# Editing a nanobody against a Bacteroidota nitroreductase domain-containing protein

Target, a nitroreductase domain-containing protein from Bacteroidota: MNFLELVKARYSARKYAGRSVEIEKLEYIMECVRLAPSAVNFQPWRFKIVTDEPTLKALQQCYKREWLATAPCIIVACTNHEESWHRRADNKDHADIDIAIAVEHLCLAATEQGLGTCWVCNFDASQCSTVLGLPEYIEPAVLIPVGYAEDEPVEKKRKMLNEILF

Starting nanobody, numbered sequentially along the chain: EVQLVESGGGQVETGGSLRLSCQASGSGFSSYDVAWFRQRPGKEREFVATIWAEGGSTTYGSSVKGRFTISRDNAKSTVYLQMNSLKPEDTAVYYCYADYFVYTSWGQGTQVTVSS

Folding the sequences together gives this model.
Amino acid sequence: MNFLELVKARYSARKYAGRSVEIEKLEYIMECVRLAPSAVNFQPWRFKIVTDEPTLKALQQCYKREWLATAPCIIVACTNHEESWHRRADNKDHADIDIAIAVEHLCLAATEQGLGTCWVCNFDASQCSTVLGLPEYIEPAVLIPVGYAEDEPVEKKRKMLNEILF
Amino acid sequence: EVQLVESGGGQVETGGSLRLSCQASGSGFSSYDVAWFRQRPGKEREFVATIWAEGGSTTYGSSVKGRFTISRDNAKSTVYLQMNSLKPEDTAVYYCYADYFVYTSWGQGTQVTVSS
């Protein structure tokens, strides 16, 4: 599969088989994540890979939609605000941009491995921090269910190239 | 991978103290983040405390902060939970939890009962 085919194939899966994800696939995915670039190479991120049922149930309470409960694995992508680069001119914290780079590596690598993922952003981050016992400087930014998808991609409307270029 | 066994539970009066131990077997214990969770009667499992592998920093649930202290001794592959100023609300099964990458482990739990 070439890179353009991979980018076209990736979609937001919202129904997952109960089948476990093989450890080797998760190792491959996390190697691709580890290699993601970041501002000044600061790598201001931490990840938790959640596959055990008690923790999965607790995380599912942070998000109201029932489909998340079908996922056999949730990767919690967290920013580390003590390690992030801040732009000198305006003190903008780059952590959210850096985590987005790493998570897109995650989603593309999972797709290459025949797995579905979804960016889940609209969750109760405070509750998630409590469930996982996260220190204050670690912010859960994105929940990423990972598993074998049982739904189908929905055709997406994309802006034309001239709409994203100046 | 690690396997975890909790000990040190028991019955104690309000205001008393207990020290829980979580003994790990297997390899790589020093790389694991270790946490204590508890399940009170009729409630879901809730976070109590974490001690991180890197740097050894700690975090605590709001209901136990100031009363409980988590610590680790990597040479003995053991994590401790020192519980002071115990209240009846602290009555629960306490579980040790360790994680490193995809490798996670739960202990079997140890009962703590705080009498009035």
């Amino acid at each position: 599969m070439n890179f353009l085919e991979l980018v076209k194939a990736r979609y937001s899966a919202r129904k997952y088989a109960g089948r476990s994800v093989e450890i080797e696939k998760l190792e491959y995915i996390m190697e691709c994540v580890r290699l993601a670039p970041s501002a000044v190479n600061f790598q201001p991120w931490r990840f938790k890979i959640v596959t055990d049922e008690p923790t999965l149930k607790a995380l599912q309470q942070c998000y109201k939609r029932e489909w998340l409960a079908t996922a056999p694995c949730i990767i919690v992508a967290c920013t580390n605000h003590e390690e992030s680069w801040h732009r000198r001119a305006d003190n903008k914290d780059h952590a959210d941009i850096d985590i987005a780079i790493a998570v897109e590596h995650l989603c593309l690598a999972a797709t290459e491995q025949g797995l579905g993922t979804c960016w889940v952003c609209n969750f109760d981050a405070s509750q998630c921090s409590t469930v996982l016992g996260l220190p204050e400087y670690i912010e859960p930014a994105v929940l990423i269910p990972v598993g074998y998808a049982e739904d189908e991609p929905v055709e997406k409307k994309r802006k034309m190239l001239n709409e994203i270029l100046f | 991978e690690v396997q975890l066994v909790e000990s040190g539970g028991g019955q104690v009066e309000t205001g008393g103290s207990l020290r829980l131990s979580c003994q790990a077997s297997g390899s790589g214990f020093s790389s694991y983040d270790v946490a204590w969770f508890r399940q009170r009667p009729g409630k879901e499992r809730e976070f109590v405390a974490t001690i991180w592998a890197e740097g050894g920093s700690t975090t605590y649930g709001s209901s136990v902060k100031g009363r409980f202290t988590i610590s680790r001794d990597n040479a003995k592959s053991t994590v401790y939970l020192q519980m002071n100023s115990l209240k009846p609300e602290d009555t629960a099964v306490y579980y040790c939890y360790a994680d490193y990458f995809v490798y996670t482990s739960w202990g079997q739990g140890t009962q703590v009962t705080v009498s009035s």

Every structure and binding outcome here is a computed prediction, with no measurement behind it.

## CDR2 and the target's Pro135 loop

What does W52L/G55R/S57A do to the starting binder, whose Trp52 rests against target Lys48, Leu134 and Pro135, whose Gly55 has no lasting contact, and whose Ser57 grazes target Tyr137?

Predicted binding is essentially unchanged, and the edits are dropped. Leu52 keeps only Pro135, Ala57 still grazes Tyr137, and Arg55 forms a salt bridge with target Glu82 and a hydrogen bond to Tyr137. Gains and losses may cancel, particularly as binder Glu54 now sits near the like-charged target Glu83.

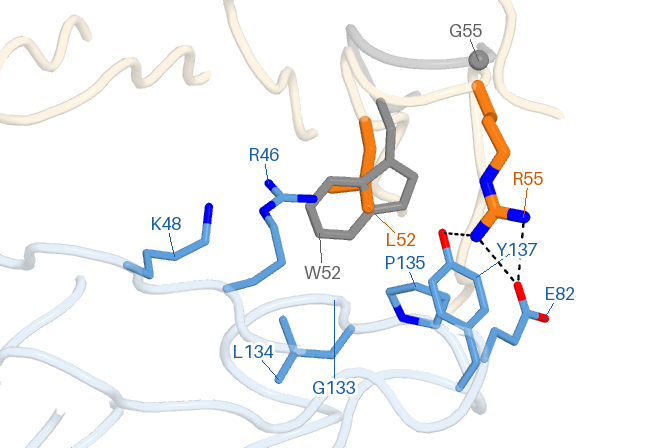
W52L/G55R near target Lys48, Glu82, Pro135 and Tyr137, with old side chains gray, new ones orange and target residues blue. Here and below, any dashes link polar atoms that lie close in one sampled model; the text follows the consensus of the predictions, so the two can differ.

How does W52F/S57V fare, replacing the same tryptophan and serine?

This candidate comes out ahead in the prediction and becomes the best design so far. Phe52 touches only Pro135, while Val57 brushes Pro135 and Tyr137. Elsewhere, binder Tyr97 gains target Asp52 and binder Phe101 gains target Leu26. The pair may let the nanobody seat better, though neither edit can be credited alone.

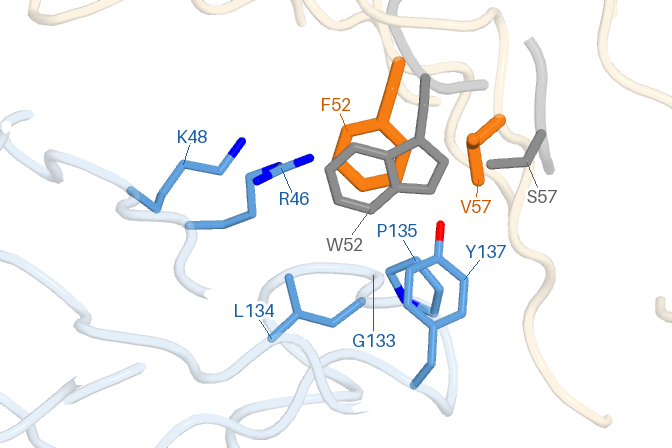
W52F/S57V beside target Lys48, Pro135 and Tyr137.

## Around target Lys48 and Arg46

Binder Thr50 lightly contacts target Leu132 and Gly133, and binder Asp99 forms a salt bridge with Lys48. What follows from T50E/D99Y?

The calculation strongly disfavors it, and no reliable binding arrangement emerges. A carboxylate beside the target's backbone, or a bulky ring replacing the lysine's partner, could be responsible.

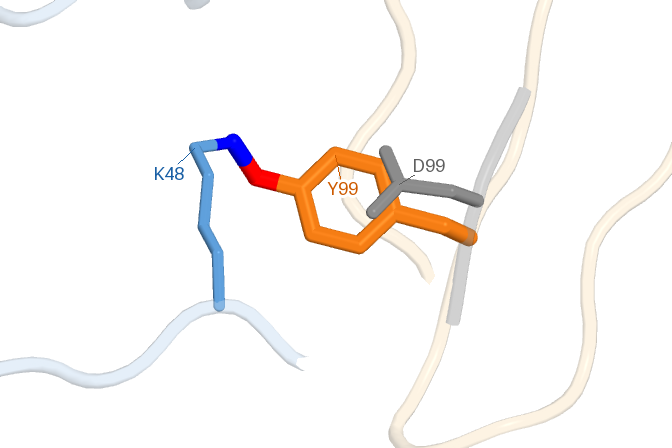
D99Y next to target Lys48.

What about T59Y/F101L? Binder Thr59 hydrogen-bonds to the Gly133 backbone and lies along target residues 133–135, while Phe101 covers target Leu26, Glu27, Met30 and Ile49.

Predicted binding is greatly reduced, leaving the binder's placement uncertain. Tyrosine may be too large for the close approach to the loop, and leucine may fill the hydrophobic patch less well than a flat ring.

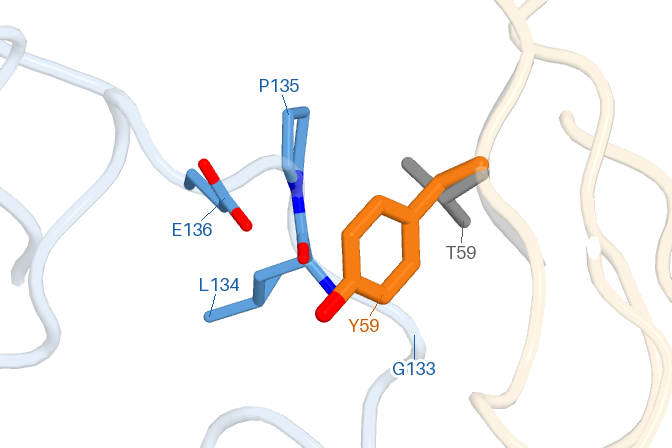
T59Y laid onto the earlier design's pose, by target Gly133, Leu134 and Pro135.

How does D99W/F101T fare, replacing both the Lys48 partner and the ring over Met30 and Ile49?

It falls far behind in the prediction, with no dependable model of the complex. Tryptophan cannot pair with the lysine's charge, and threonine offers little nonpolar surface, so either could contribute.

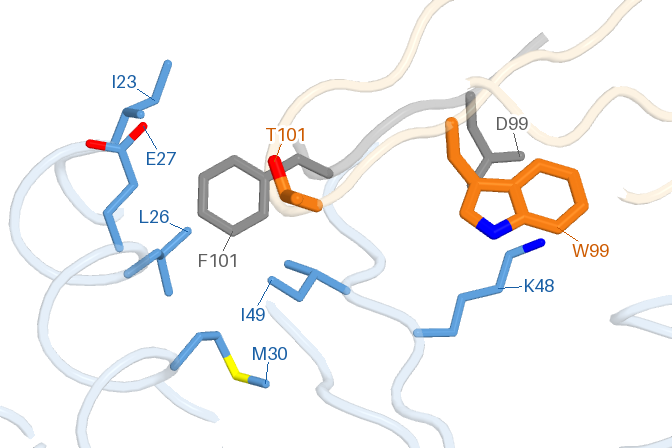
D99W/F101T with target Leu26, Met30, Lys48 and Ile49.

Binder Glu54 forms a salt bridge with target Arg46. What is the effect of E54S?

Predicted binding stays about level, and Glu54 is retained. Ser54 has no persistent contact, which suggests that the bridge contributes little overall, as is common for charge pairs exposed to water.

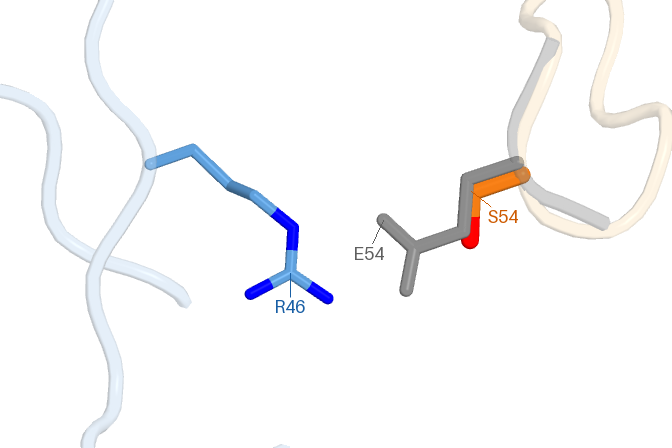
E54S near target Arg46.

## CDR3 and the helix around target Leu26

What happens when F101Y adds a hydroxyl to the ring touching target Leu26, Glu27, Met30 and Ile49?

The modelled interface deteriorates. Tyr101 hydrogen-bonds to the Glu27 backbone and keeps Met30, but loses Leu26 and Ile49. Binder Thr59 and Tyr97 also lose their packing against Leu134 and Asp52, respectively. Satisfying the hydroxyl probably draws the ring away from its hydrophobic seat.

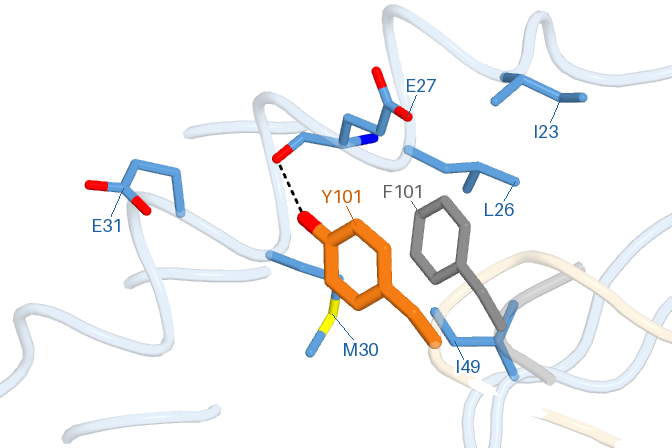
F101Y among target Leu26, Glu27, Met30 and Ile49.

In the binder, Phe52 touches target Pro135, Val102 nestles against Ile23, Leu26 and Ile49, and Tyr103 leans on Ile23. Where does F52Y/V102K/Y103R lead?

It is predicted to destabilize the complex severely, and no trustworthy contacts can be read. Placing lysine's charge among three aliphatic side chains is a plausible cause, although the other edits may share the blame.

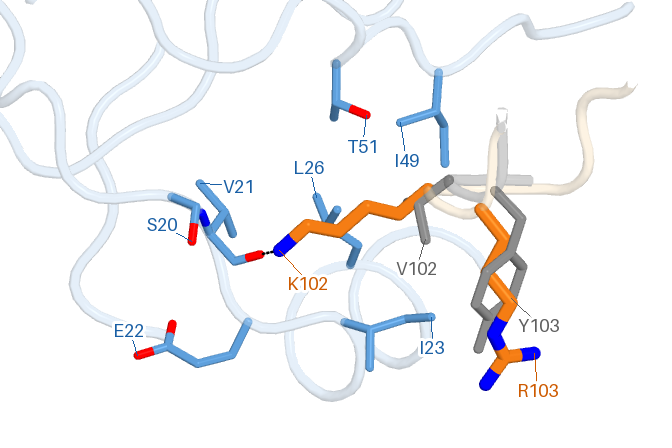
V102K/Y103R facing target Ile23, Leu26 and Ile49.

And if V102Y/Y103V simply swaps those two CDR3 neighbors beside target Ile23?

Predicted binding drops sharply, with no convincing docked arrangement. The space at 102 may be too small for tyrosine, while valine at 103 may not reach Ile23.

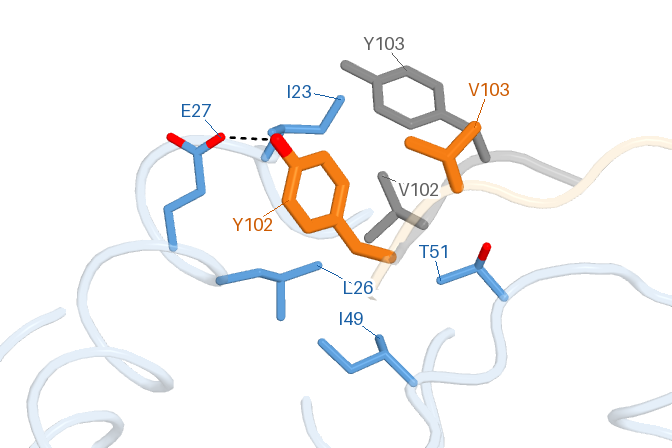
V102Y/Y103V against target Ile23, Leu26 and Ile49.

## Across the three CDRs

Binder Ser31 has no regular target partner, Val57 skims Pro135 and Tyr137, and Asp99 pairs with Lys48. What does S31L/V57S/D99T bring?

The prediction rates it about equal, so the best design so far stands. Leu31 finds no partner, Ser57 skims Tyr137, and Thr99 hydrogen-bonds to Lys48. A small polar group can apparently substitute for the charge at 99, at least alongside these edits.

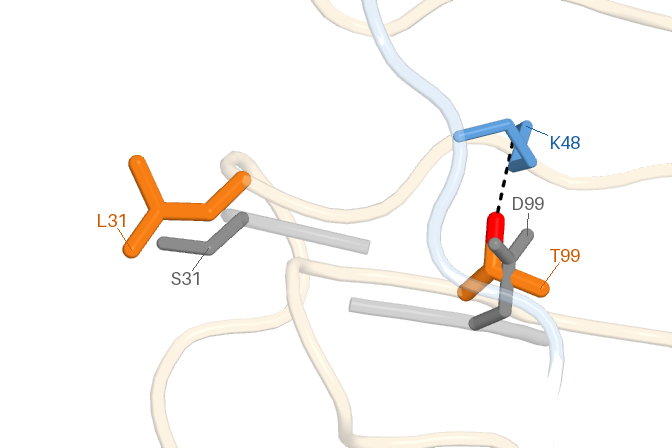
S31L/D99T, with target Lys48.

How does G28I/V57T compare, given that binder Gly28 makes no stable target contact and Val57 only skims the Pro135 loop?

This candidate is disfavored by the calculation. Ile28 gains no contact, Thr57 brushes the same residues as valine, and binder Thr59 loses Leu134. These small differences do not readily explain the result, though replacing a flexible glycine might strain CDR1.

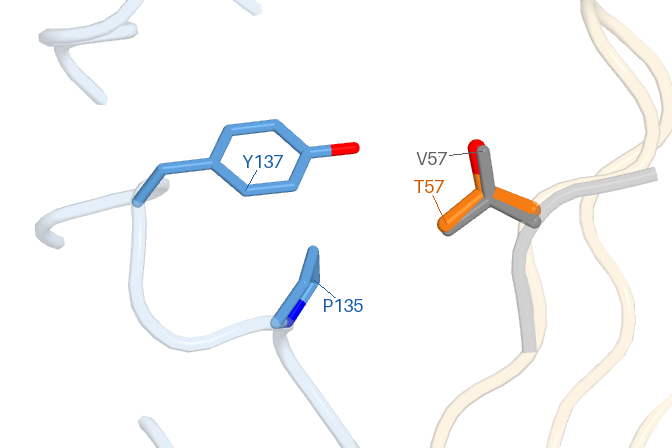
V57T beside target Pro135 and Tyr137.

V34L/F52E/V57T changes binder Val34, which has no consistent target contact, along with the two side chains beside target Pro135. What results?

Modelled binding is much weaker, and the binder's position becomes unreliable. Glutamate is likely a poor partner for proline's nonpolar ring, but leucine at 34 could also disturb the nanobody's core.

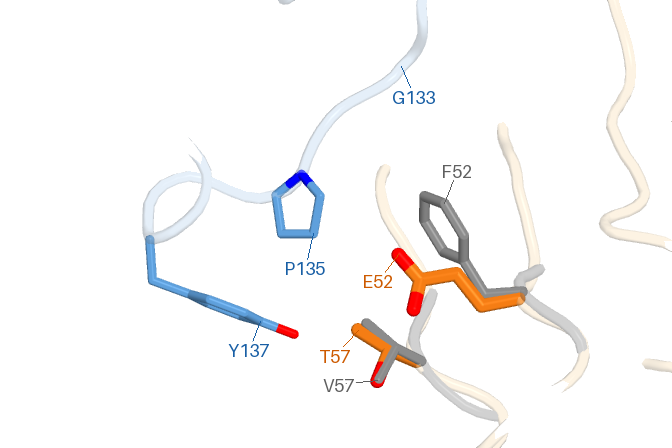
F52E/V57T laid onto the earlier design's pose, near target Gly133, Pro135 and Tyr137.

What does T59E/D99T/F101H do to the binder's contacts with the Gly133 backbone, Lys48 and the Leu26 patch?

The candidate lands far behind in the prediction, without a credible bound structure. Since Thr99 was tolerated earlier, suspicion falls on the charge at 59 and the more polar ring at 101.

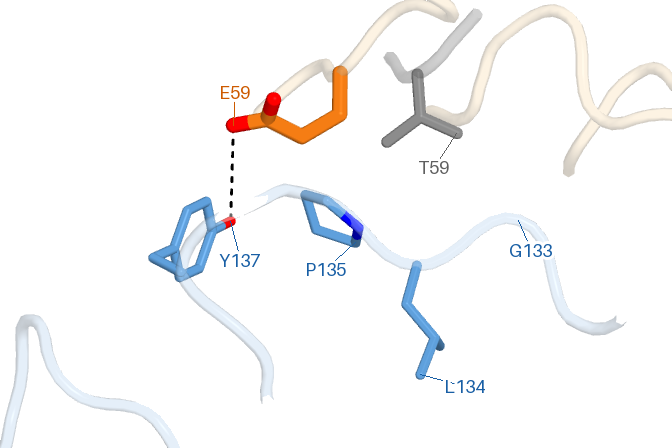
T59E by target Gly133, Leu134 and Pro135.

T59Y/F101W/V102I enlarges the binder's threonine at Gly133 and both side chains contacting target Ile49. How is it judged?

It is heavily disfavored by the calculation, which cannot place the binder with confidence. Crowding is a reasonable guess, but the three edits cannot be separated.

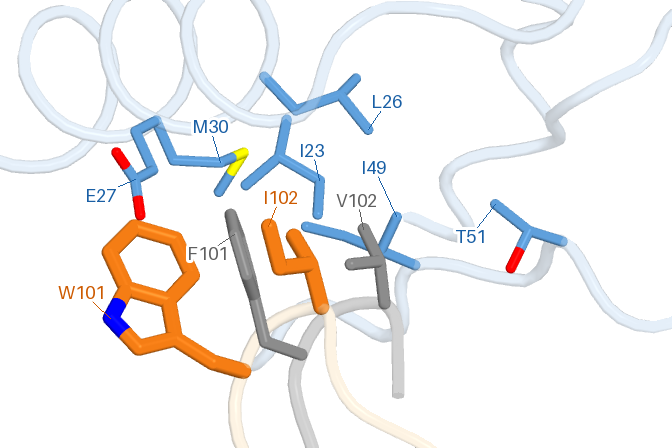
F101W/V102I with target Ile23, Leu26, Met30 and Ile49.

## The Gly133 backbone and the base of CDR3

What does T59K do by itself, replacing the threonine that hydrogen-bonds to target Gly133 and lies against Leu134 and Pro135?

Predicted binding is drastically reduced, and no well-defined complex remains. This isolates position 59 as sensitive. Together with the tyrosine and glutamate candidates, it suggests that the loop needs a short side chain here.

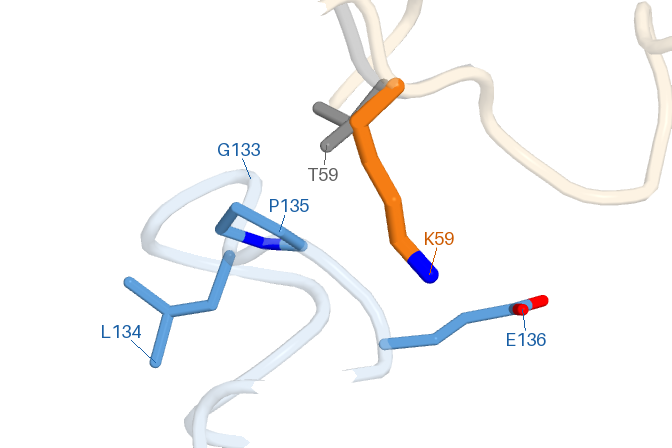
T59K alongside target Gly133, Leu134 and Pro135.

Binder Thr50 just reaches target Leu132 and Gly133, Gly55 lacks a partner, and Val102 contacts Ile23, Leu26 and Ile49. What comes of T50S/G55R/V102I?

The modelled interface improves, making this the best design so far. Ser50 hydrogen-bonds to the Gly133 backbone, Arg55 pairs with Glu82 and hydrogen-bonds to Tyr137, and Ile102 keeps valine's three partners. Together these probably outweigh binder Glu54 nearing target Glu83 and the lost packing of Thr59 on Leu134 and Tyr97 on Asp52. No edit earns sole credit, and Arg55 appeared earlier without a net gain.

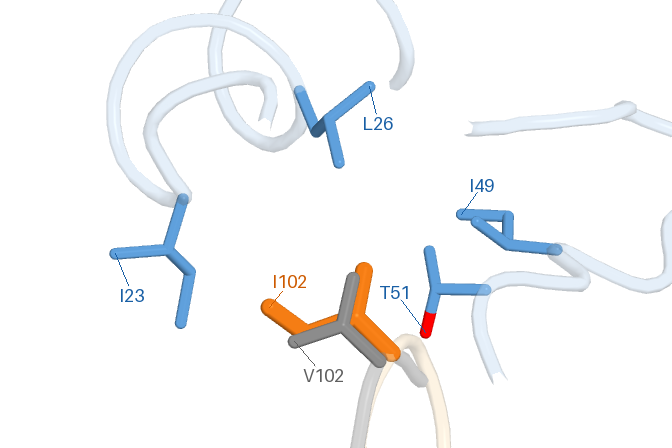
V102I against target Ile23, Leu26 and Ile49.

In that design, binder Tyr97 hydrogen-bonds to target Asp52. What is the effect of Y97K?

Predicted binding is improved, and the edit is kept. Lys97 hydrogen-bonds to target Thr55 instead. Its positive charge may also suit the nearby Asp52, although no salt bridge is modelled.

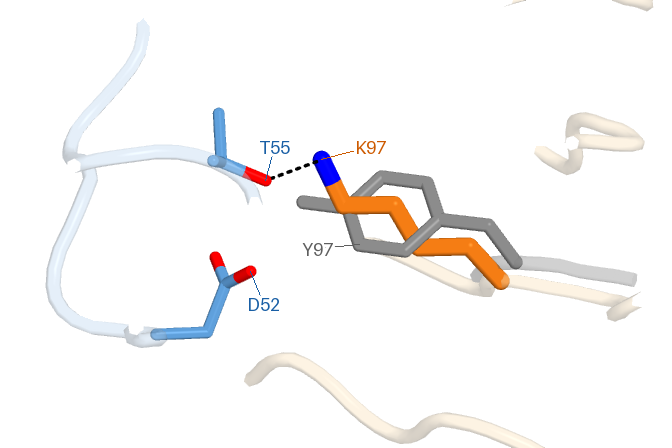
Y97K near target Asp52 and Thr55.

## What this target wants from a binder

The best design overall carries T50S/W52F/G55R/S57V/Y97K/V102I. It comes out far ahead of the start in the prediction, with moderate confidence in its modelled interface.

Final sequence: EVQLVESGGGQVETGGSLRLSCQASGSGFSSYDVAWFRQRPGKEREFVASIFAERGVTTYGSSVKGRFTISRDNAKSTVYLQMNSLKPEDTAVYYCKADYFIYTSWGQGTQVTVSS

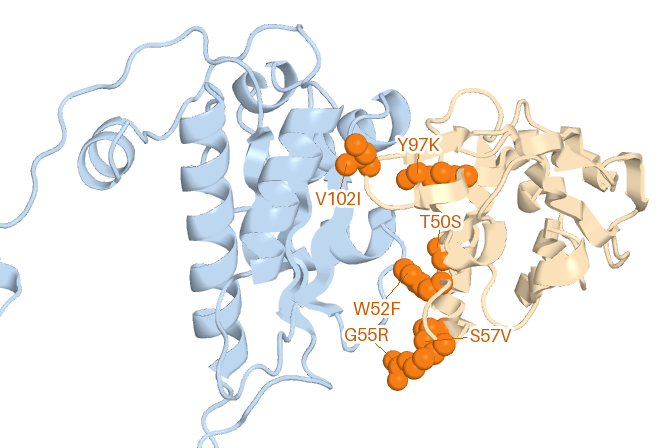
The final complex, with the target pale blue, the binder pale orange and side chains that differ from the start as orange spheres.

The predictions favor phenylalanine at binder position 101 and valine or isoleucine at 102, covering the target's Ile23, Leu26, Met30 and Ile49. At the Gly133–Pro135 loop, they favor Thr59, a small hydroxyl side chain at 50 and the nonpolar Phe52. Polar partners surround these contacts: binder Asp99, or possibly threonine, for target Lys48, Lys97 for Thr55, and Arg55 for Glu82 and Tyr137, although Arg55 was never tested alone. The unedited framework adds Glu44 at target Lys57 and Trp106 at Asp52, while the salt bridge from binder Glu54 appears dispensable.

The clearest edits to avoid in these predictions are lysine at 59 and tyrosine at 101. Combined edits also argue, less directly, against other long side chains at 59, other replacements at 101, aromatic bulk at 99 or 102, and charges at 50, 52 or 102.